# An antibody Fv against ribosomal protein uS11

The starting design is an antibody Fv that sits across a β-sheet and a neighbouring helix of small ribosomal subunit protein uS11, from a Patescibacteria bacterium. Structures and binding outcomes alike are predictions, with no experimental measurements behind them. Numbering is sequential along each chain, rather than by an antibody scheme.

Target: MSPISKSKPSTTKITRTIPRGRIYITATFNNTIVSITDEKGNVVCWSSTGGSGFSGSRKSSPYAATVTVENAINKAKAYGMHEMELFLKGPGPGRDAALRVLRAQKIHVPMIADLTPVPHNGTKPRKQKHNR

Starting Fv: VH: DVQLQESGPSLVKPSQTLSLTCSVTGDDVLNFLWSWIRKFPGNRLEYMGFVFNEPLKNYNPSLKSRISITRDTSKNQYYLDLNSVTTEDTATYYCANAQLDYWGQGTLVTVSA VL: DIVLTQSPATLSVTPGNSVSLSCRASQSVSDYLHWYQQKSHESPRLLIKYVSQRFSGIPSRFSGSGSGTDFTLSINSVETEDFGMYFCQQDLILPLTFGGGTKLEIK

The two are predicted to dock like this:
Amino acid sequence: MSPISKSKPSTTKITRTIPRGRIYITATFNNTIVSITDEKGNVVCWSSTGGSGFSGSRKSSPYAATVTVENAINKAKAYGMHEMELFLKGPGPGRDAALRVLRAQKIHVPMIADLTPVPHNGTKPRKQKHNR
Amino acid sequence: DVQLQESGPSLVKPSQTLSLTCSVTGDDVLNFLWSWIRKFPGNRLEYMGFVFNEPLKNYNPSLKSRISITRDTSKNQYYLDLNSVTTEDTATYYCANAQLDYWGQGTLVTVSA
Amino acid sequence: DIVLTQSPATLSVTPGNSVSLSCRASQSVSDYLHWYQQKSHESPRLLIKYVSQRFSGIPSRFSGSGSGTDFTLSINSVETEDFGMYFCQQDLILPLTFGGGTKLEIK
């Protein structure tokens, strides 16, 4: 892609296009945090359960996690993103919510990796990419 | 309820590192993305950056080579380090969550010889 | 960076009258535009999220409107406690940016 950057301020201008990126879902007991990056890992947008208007015990609900993932993906659409490698960390309901939302939004997910620390034997291996 | 409190020196000499602490009560520091914002004389606000863990961080490019935000989960605190300060870094510094709906009281830091 | 331009810089009003504060973005921020109030010697306080959604505890005299690049904060029947600084802020494109502020003061 040709390097297209911001030029003069205006009400309408060409925005940076990032067709492929990474989505990181960190699912704690009290929060779901979603970060979306370019292919190099630079954060371009994010969302969290608190930032989506949820408080108290509702922060851990499957519905709150779903809204949080949707908010982040909607921001990523401003960059034209339609493909994301998925990185999951933590045991909360945000894991299943993320998969459902990505499928419903028709985002192509070529790779899923679980980054949850293993407190016992071994480290979970990273899945191979589908495209060779 | 979540409460944030900034602490650190009110006076820093040029070329030194400005170091501030944000103490969080009422929630676990791991449950939010935590950020620093500063307000210059003349009421201009600047978002400095946030951190959660690597790679989940973002620093304002205007500060990228000088800024570091770190945390200590055992103390429920996070920190700002700003290197090589000048008088232009004189501002009121706020800690806040990344969504900016919880803010600390702010602490004025003056950079002067 | 997205520049948010607020106008007017200062707005003098007699309590009881209504006012509108403008925020214009250098490019579309969709509906990811938020409003803050800062009174003297206090930290910023969130008033409105996502253009028009009042935050918890914010009086109904505060309302927001707009989309894309042009946004307005309206205060119906200004009260004496409303004087201070007002900032708009966008969180669509990093880095997050704030407007230059509008000072609301007693006439």

On the sheet, target W46 is surrounded by heavy-chain L33, F50 and A98 and light-chain L94 and L96. Heavy-chain F52 covers target T26 and I33, while heavy-chain L56 reaches target Y24 and S35. On the helix, target K75 forms a salt bridge with light-chain D91 and lies against light-chain Y32 and L92.

Each variant is built on the template, the best design so far, and compared with it.

## The surface around target W46

The model suggests that light-chain I93P + L96F leaves affinity lower than before. In the starting design, light-chain I93 rests on target Y79 and light-chain L96 on target W46. The variant has no reliable pose, so its contacts cannot be read. Proline may distort CDR-L3, or phenylalanine may crowd the tryptophan.

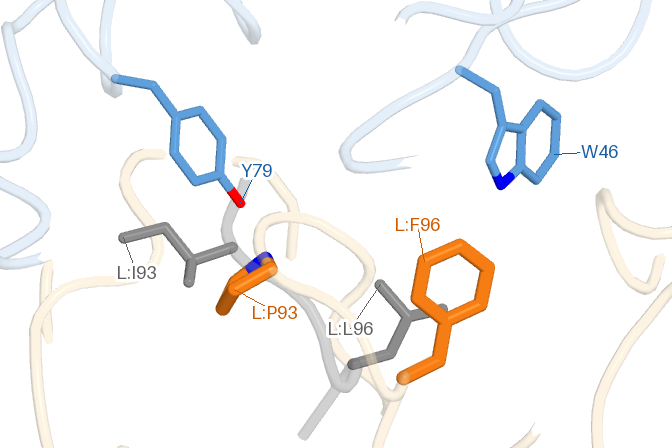
Light-chain I93P + L96F near target W46 and Y79, with old side chains gray, new ones orange and target residues blue. Throughout, dashed lines are the polar contacts of just the one model drawn; a bond that most other predictions lack is treated as absent in the text.

The computed verdict on heavy-chain L33A + L56I is essentially unchanged binding, and the template stays. Alanine gives up the leucine's packing on target W46 and only grazes target I33, while isoleucine keeps the contacts with target Y24 and S35. The Fv shifts and heavy-chain Q99 picks up target G50, perhaps offsetting the loss.

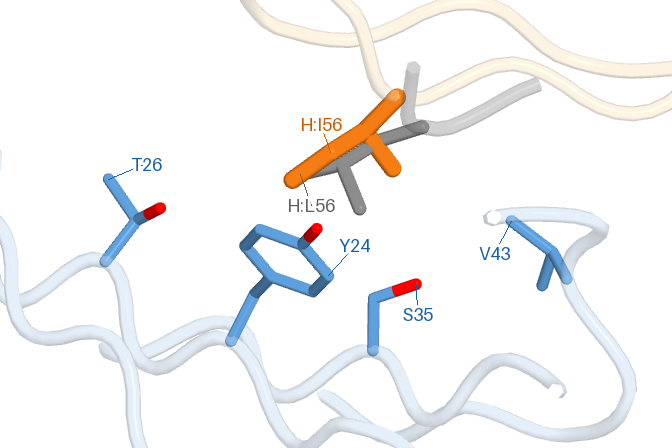
Heavy-chain L56I with target Y24, T26, S35 and V43.

The predicted effect of heavy-chain L56Y + A98M on binding is strongly negative. Both mutations enlarge side chains that already touch the sheet, the leucine at target Y24 and S35 and the alanine at target W46. Crowding is plausible, but the model cannot place this variant with confidence, and either mutation could be responsible.

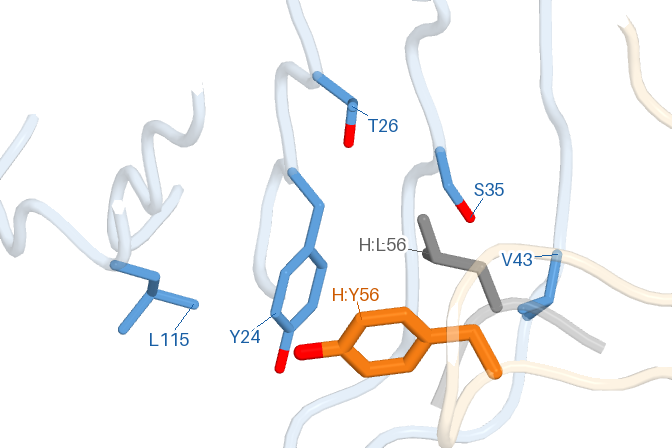
Heavy-chain L56Y, laid onto the earlier pose, with target Y24, T26, S35 and V43.

## The helix at target K75 and the adjoining sheet

The binder with heavy-chain L33A + light-chain Y32F is predicted to outbind the template, and replaces it. Where the tyrosine lay against target K75, phenylalanine also covers target N71 and N74. The pose shifts, the alanine has no lasting contact, and heavy-chain F52 leaves target T26. Losing the hydroxyl may let the ring settle along the helix. L33A brought no predicted gain alongside L56I, which hints at Y32F without isolating it.

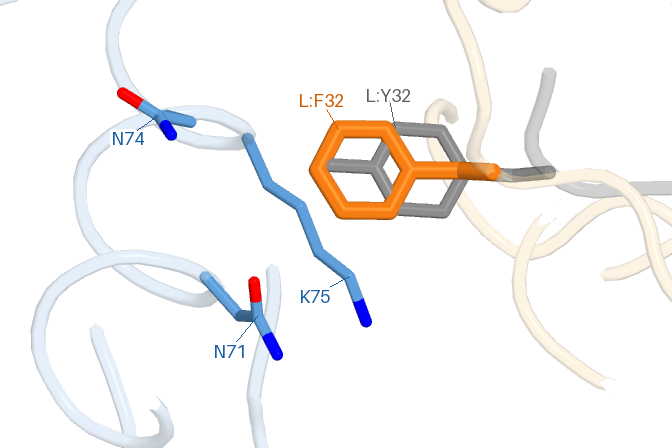
Light-chain Y32F with target N71, N74 and K75.

Modelling suggests that light-chain D91Q + L96W leaves affinity far lower than before. Glutamine removes the charge that pairs with target K75, and tryptophan puts a much larger ring where leucine met target W46. No dependable pose emerges. Both aromatics tried at light-chain 96 now belong to weaker predicted binders, though the lost salt bridge could equally explain this one.

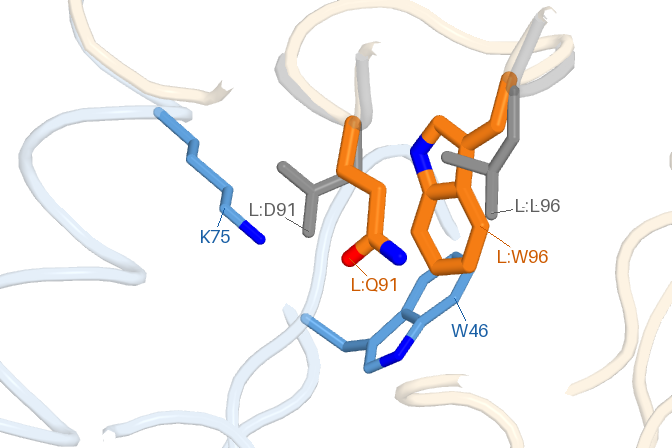
Light-chain D91Q + L96W, laid onto the earlier pose, with target W46 and K75.

The predicted verdict on heavy-chain L56I + Y102R is reduced binding. In this template the leucine lies on target Y24 and V43, whereas isoleucine reaches only target S35 as the Fv moves. Neither residue at heavy-chain 102 holds a contact. The lost hydrophobic packing may matter, but L56I appeared tolerated earlier, so an indirect effect of the arginine is also possible.

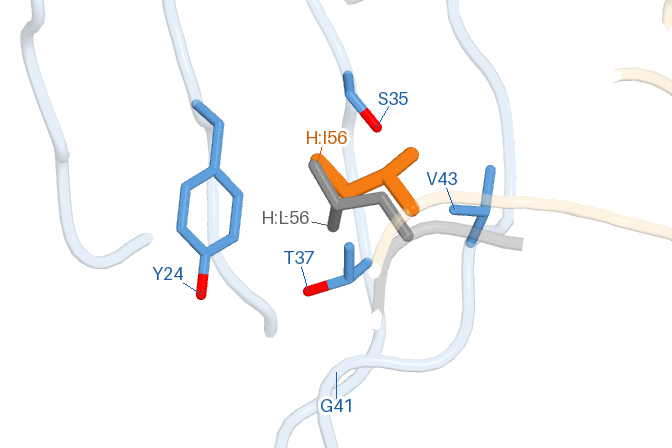
Heavy-chain L56I with target Y24, S35, T37 and V43.

## CDR-H1, CDR-H3 and the light-chain side

The modelled effect of heavy-chain F32N + Q99E + light-chain I93M is positive, and all three mutations enter the template. Asparagine hydrogen-bonds to target N31, which the phenylalanine only brushed. Glutamate keeps the glutamine's hydrogen bond to target S48 and its packing on target W46, S48 and G51. The longer methionine adds target T15 and A78 to the contact with Y79, and in the shifted pose heavy-chain F52 regains target T26. The polar match and extra reach are both plausible contributors, but cannot be separated.

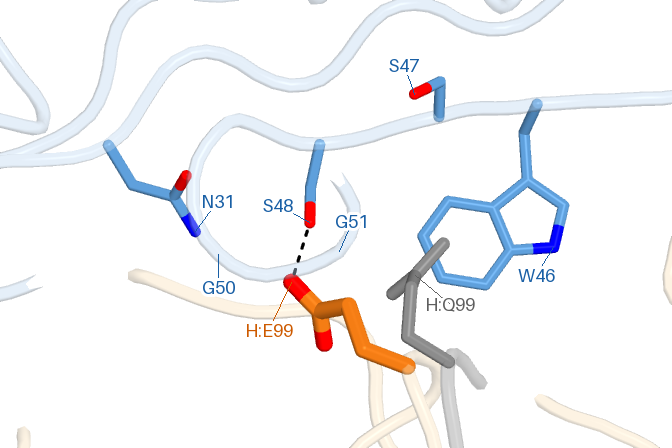
Heavy-chain Q99E with target W46, S48, G50 and G51.

The binder with light-chain F32L + L92N is predicted to underperform the template by a wide margin. Leucine retains target K75 but loses the ring's coverage of target N71 and N74. Asparagine hardly reaches K75, where the old leucine packed against both it and target A78. Light-chain D91 also loses a backbone hydrogen bond with K75, and light-chain M93 leaves A78. The helix seems to need broad nonpolar cover, which both mutations reduce.

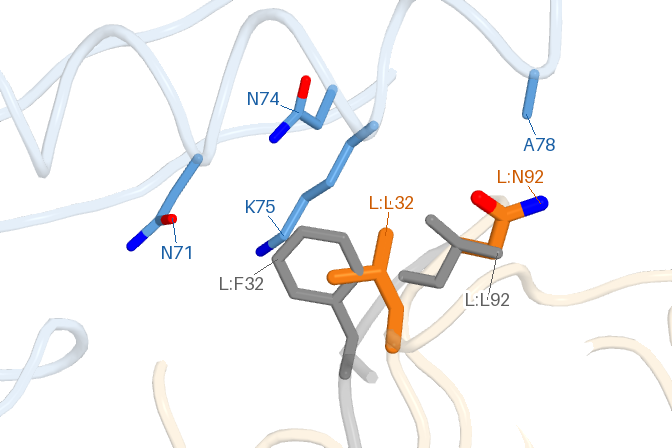
Light-chain F32L + L92N with target N71, N74, K75 and A78.

The model suggests that heavy-chain D101Q + light-chain L92V leaves affinity about where it was, so neither is kept. Glutamine hydrogen-bonds to the backbone of target G50, which aspartate only skimmed. Valine holds target K75 but not A78, and light-chain M93 loses target T15. These changes may cancel, or each may matter little.

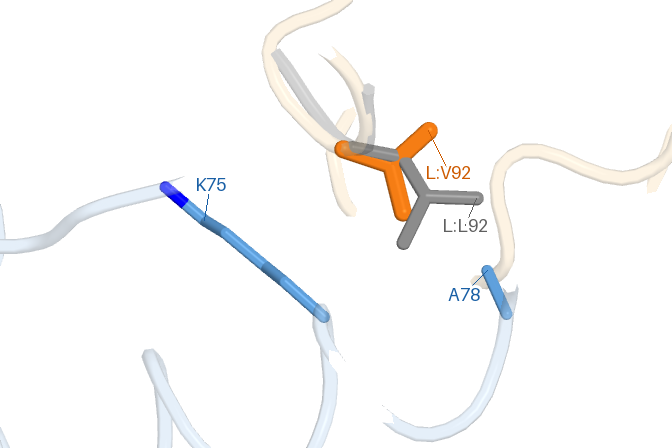
Light-chain L92V with target K75 and A78, the old binder laid onto the new pose.

## The strands beneath CDR-H1 and CDR-H2

The computed verdict on heavy-chain A33P + light-chain L96A is improved binding, and the pair is carried forward. Proline packs on target I33 and W46, where alanine just grazed I33. Light-chain L96 has by now no stable contact, and neither does its replacement. The Fv resettles, bringing heavy-chain P55 onto target Y24 and moving heavy-chain L56 from Y24 to target W46. Heavy-chain F50 loses its packing on target V43, and heavy-chain N58 its hydrogen bond to that residue's backbone. Proline may fill space while stiffening CDR-H1, and the smaller alanine may allow the movement.

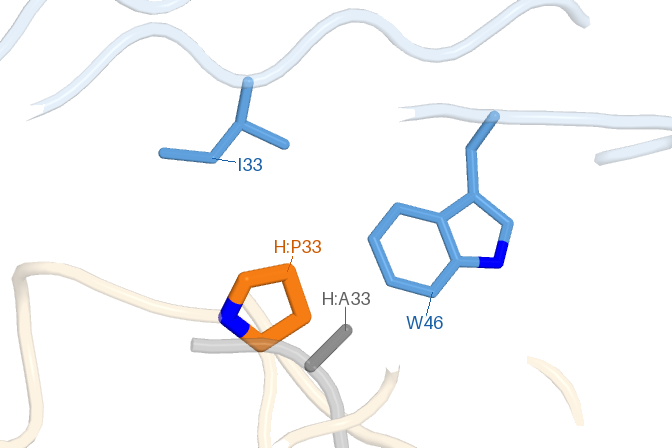
Heavy-chain A33P with target I33 and W46.

The predicted effect of heavy-chain L56T + light-chain S30K is positive, making this the new template. Threonine gives up the leucine's contacts with target V43 and W46, but stays against target S35 and hydrogen-bonds to it. Lysine, unlike the short serine, reaches target N74 and hydrogen-bonds to its side chain and backbone. Heavy-chain N31 also gains packing on target N30. Each mutation supplies a polar partner for a polar residue, so either or both could account for the gain.

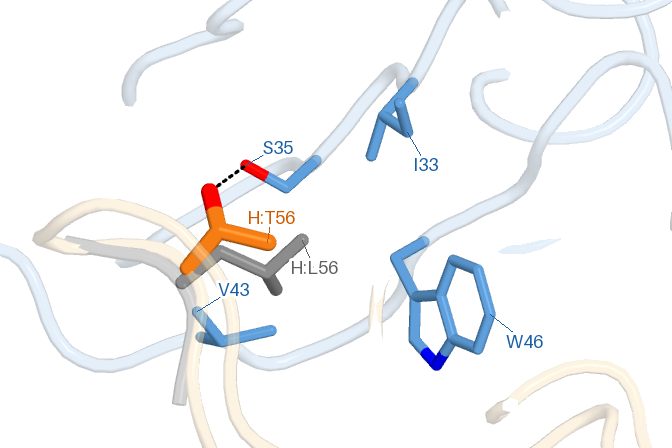
Heavy-chain L56T with target I33, S35, V43 and W46.

The binder with heavy-chain P33I + E54G is expected to fall far short of the template. Isoleucine touches target I33 and W46 just as proline does, and heavy-chain 54 makes no persistent contact either way, so the local contacts do not explain it. However, the pose shifts. Heavy-chain D27 loses its hydrogen bond to target N30, and heavy-chain N31 leaves target T28, its backbone hydrogen bond moving to target N31. Removing proline or adding glycine may loosen the loops.

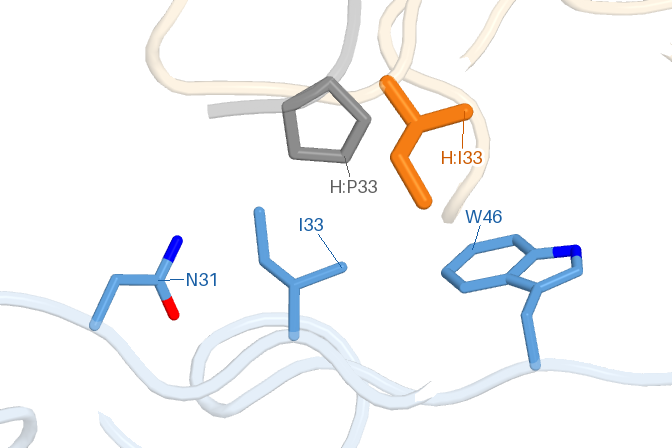
Heavy-chain P33I with target N31, I33 and W46.

Modelling suggests that heavy-chain F52Y + light-chain K49F + L94V leaves affinity lower than before. Tyrosine keeps target T26 and I33 but loses T28, and the framework phenylalanine meets target G53 where lysine met G51. Valine keeps target V43 and V44, adding a backbone-to-backbone hydrogen bond with V44. As the Fv moves, heavy-chain T56 gains target Y24, but CDR-H1 slips from target T28 and N30 exactly as in the previous variant. That shared slip may outweigh the new contacts.

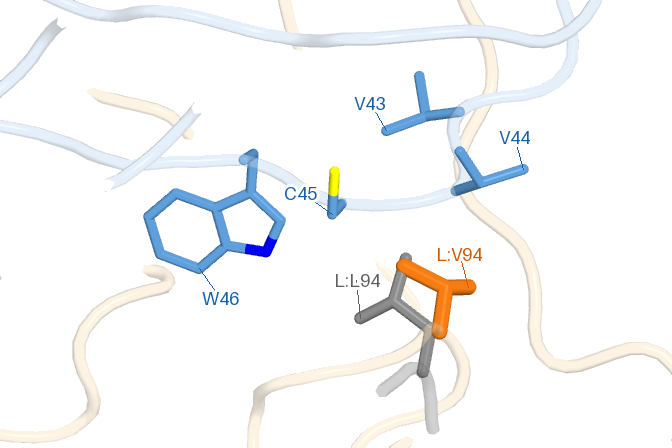
Light-chain L94V with target V43, V44, C45 and W46.

## The loops facing target Y24, G50 and T28

The modelled verdict on heavy-chain P55L + light-chain Q27F is roughly unchanged binding, and the template stands. Leucine lies on target Y24 as proline does. The glutamine skims target K13 and T15, and phenylalanine skims only T15, so the added hydrophobic surface apparently finds little to bury itself against.

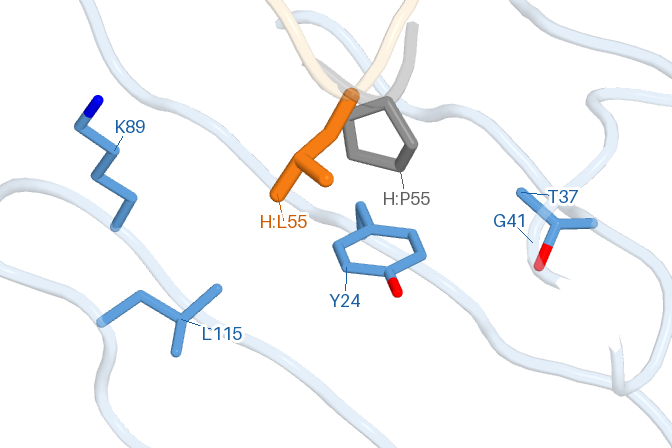
Heavy-chain P55L with target Y24, T37 and G41.

The predicted effect of heavy-chain D101Q + light-chain L92V on this later template is again neutral, and the pair is left out. Glutamine once more bonds to the backbone of target G50, and valine matches leucine on target K75. Heavy-chain N32 gains a hydrogen bond to target N30, while light-chain K49 leaves target G51. Exposed hydrogen bonds may gain little over bonds to water.

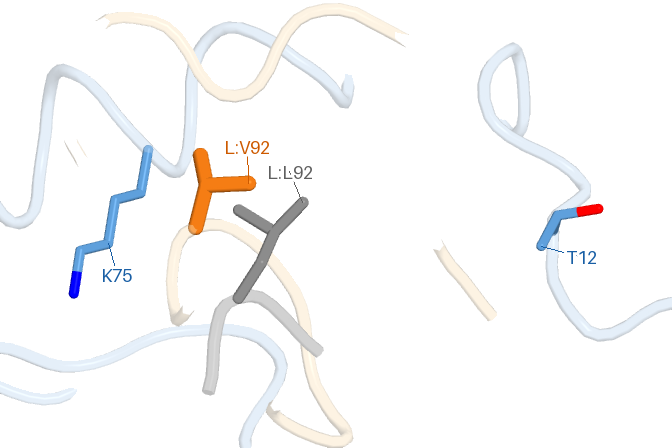
Light-chain L92V with target T12 and K75.

The binder with heavy-chain N31D + D101Q + light-chain Q53T is predicted to roughly match the template, which is retained. Aspartate preserves the packing and backbone hydrogen bond with target T28, but loses target N30. The glutamine's bond to target G50 returns, again without a net predicted benefit, and light-chain 53 has no regular partner before or after.

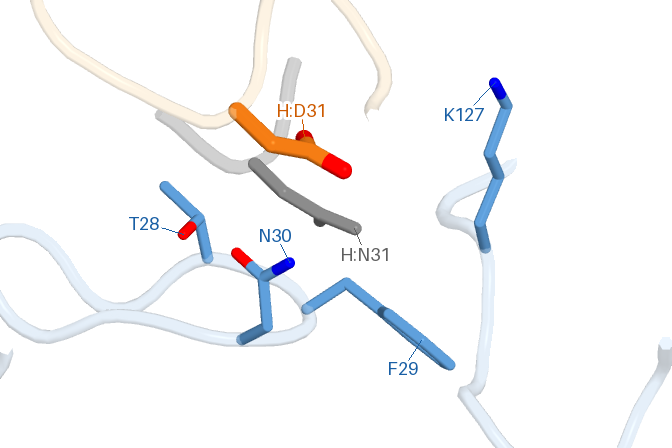
Heavy-chain N31D with target T28, F29 and N30.

The model suggests that heavy-chain N31D + P55V leaves affinity much where it was, so these are not adopted. Valine takes the proline's place on target Y24. Aspartate loses target N30 but holds T28 and adds a backbone hydrogen bond with target N31. The pose shifts, breaking the bond from heavy-chain D27 to target N30 and the contact of light-chain K49 with target G51. Since these losses seem tolerable, T28 may be the more important of the contacts lost when CDR-H1 slipped earlier.

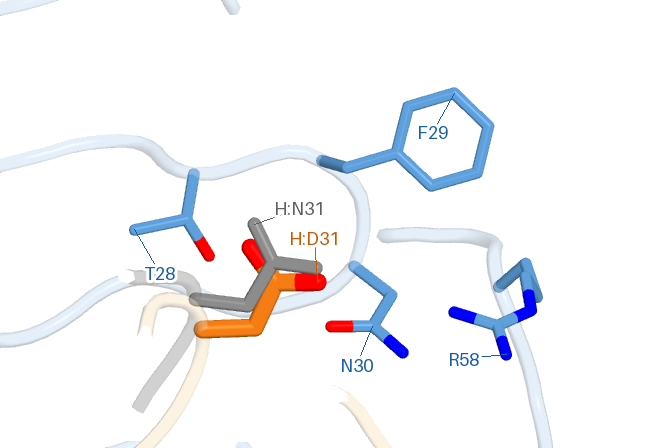
Heavy-chain N31D with target T28, F29, N30 and R58.

## The assembled interface

The best design carries heavy-chain F32N + L33P + L56T + Q99E and light-chain S30K + Y32F + I93M + L96A. It is predicted to bind far better than the starting Fv, and its interface is modelled with confidence.

Final Fv: VH: DVQLQESGPSLVKPSQTLSLTCSVTGDDVLNNPWSWIRKFPGNRLEYMGFVFNEPTKNYNPSLKSRISITRDTSKNQYYLDLNSVTTEDTATYYCANAELDYWGQGTLVTVSA VL: DIVLTQSPATLSVTPGNSVSLSCRASQSVKDFLHWYQQKSHESPRLLIKYVSQRFSGIPSRFSGSGSGTDFTLSINSVETEDFGMYFCQQDLMLPATFGGGTKLEIK

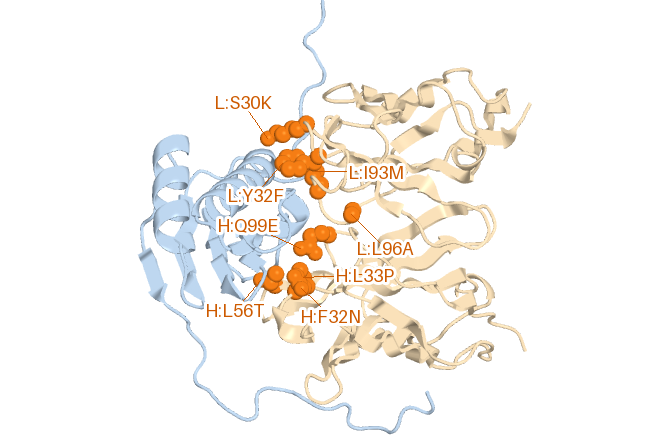
The final complex, with the target pale blue, the Fv pale orange and side chains that differ from the start as orange spheres.

Because mutations came in groups, preferences at single positions remain inferences. On the sheet, the predictions favor a close nonpolar fit around target W46 and I33, with proline at heavy-chain 33, alanine at heavy-chain 98 and phenylalanines at heavy-chain 50 and 52. They favor polar partners nearby: heavy-chain N32 for target N31, T56 for target S35 and E99 for target S48, with heavy-chain 31 held against target T28.

On the helix, they favor an acid at light-chain 91 for target K75, flanked by phenylalanine at 32 and leucine or valine at 92. Light-chain K30 supplies a long hydrogen-bond donor for target N74, and light-chain M93 a flexible hydrophobe for target Y79.

The predictions argue against aromatics at light-chain 96, added bulk at heavy-chain 56 and 98 together, stripping charge or nonpolar cover from around target K75, and changes that pull CDR-H1 off target T28.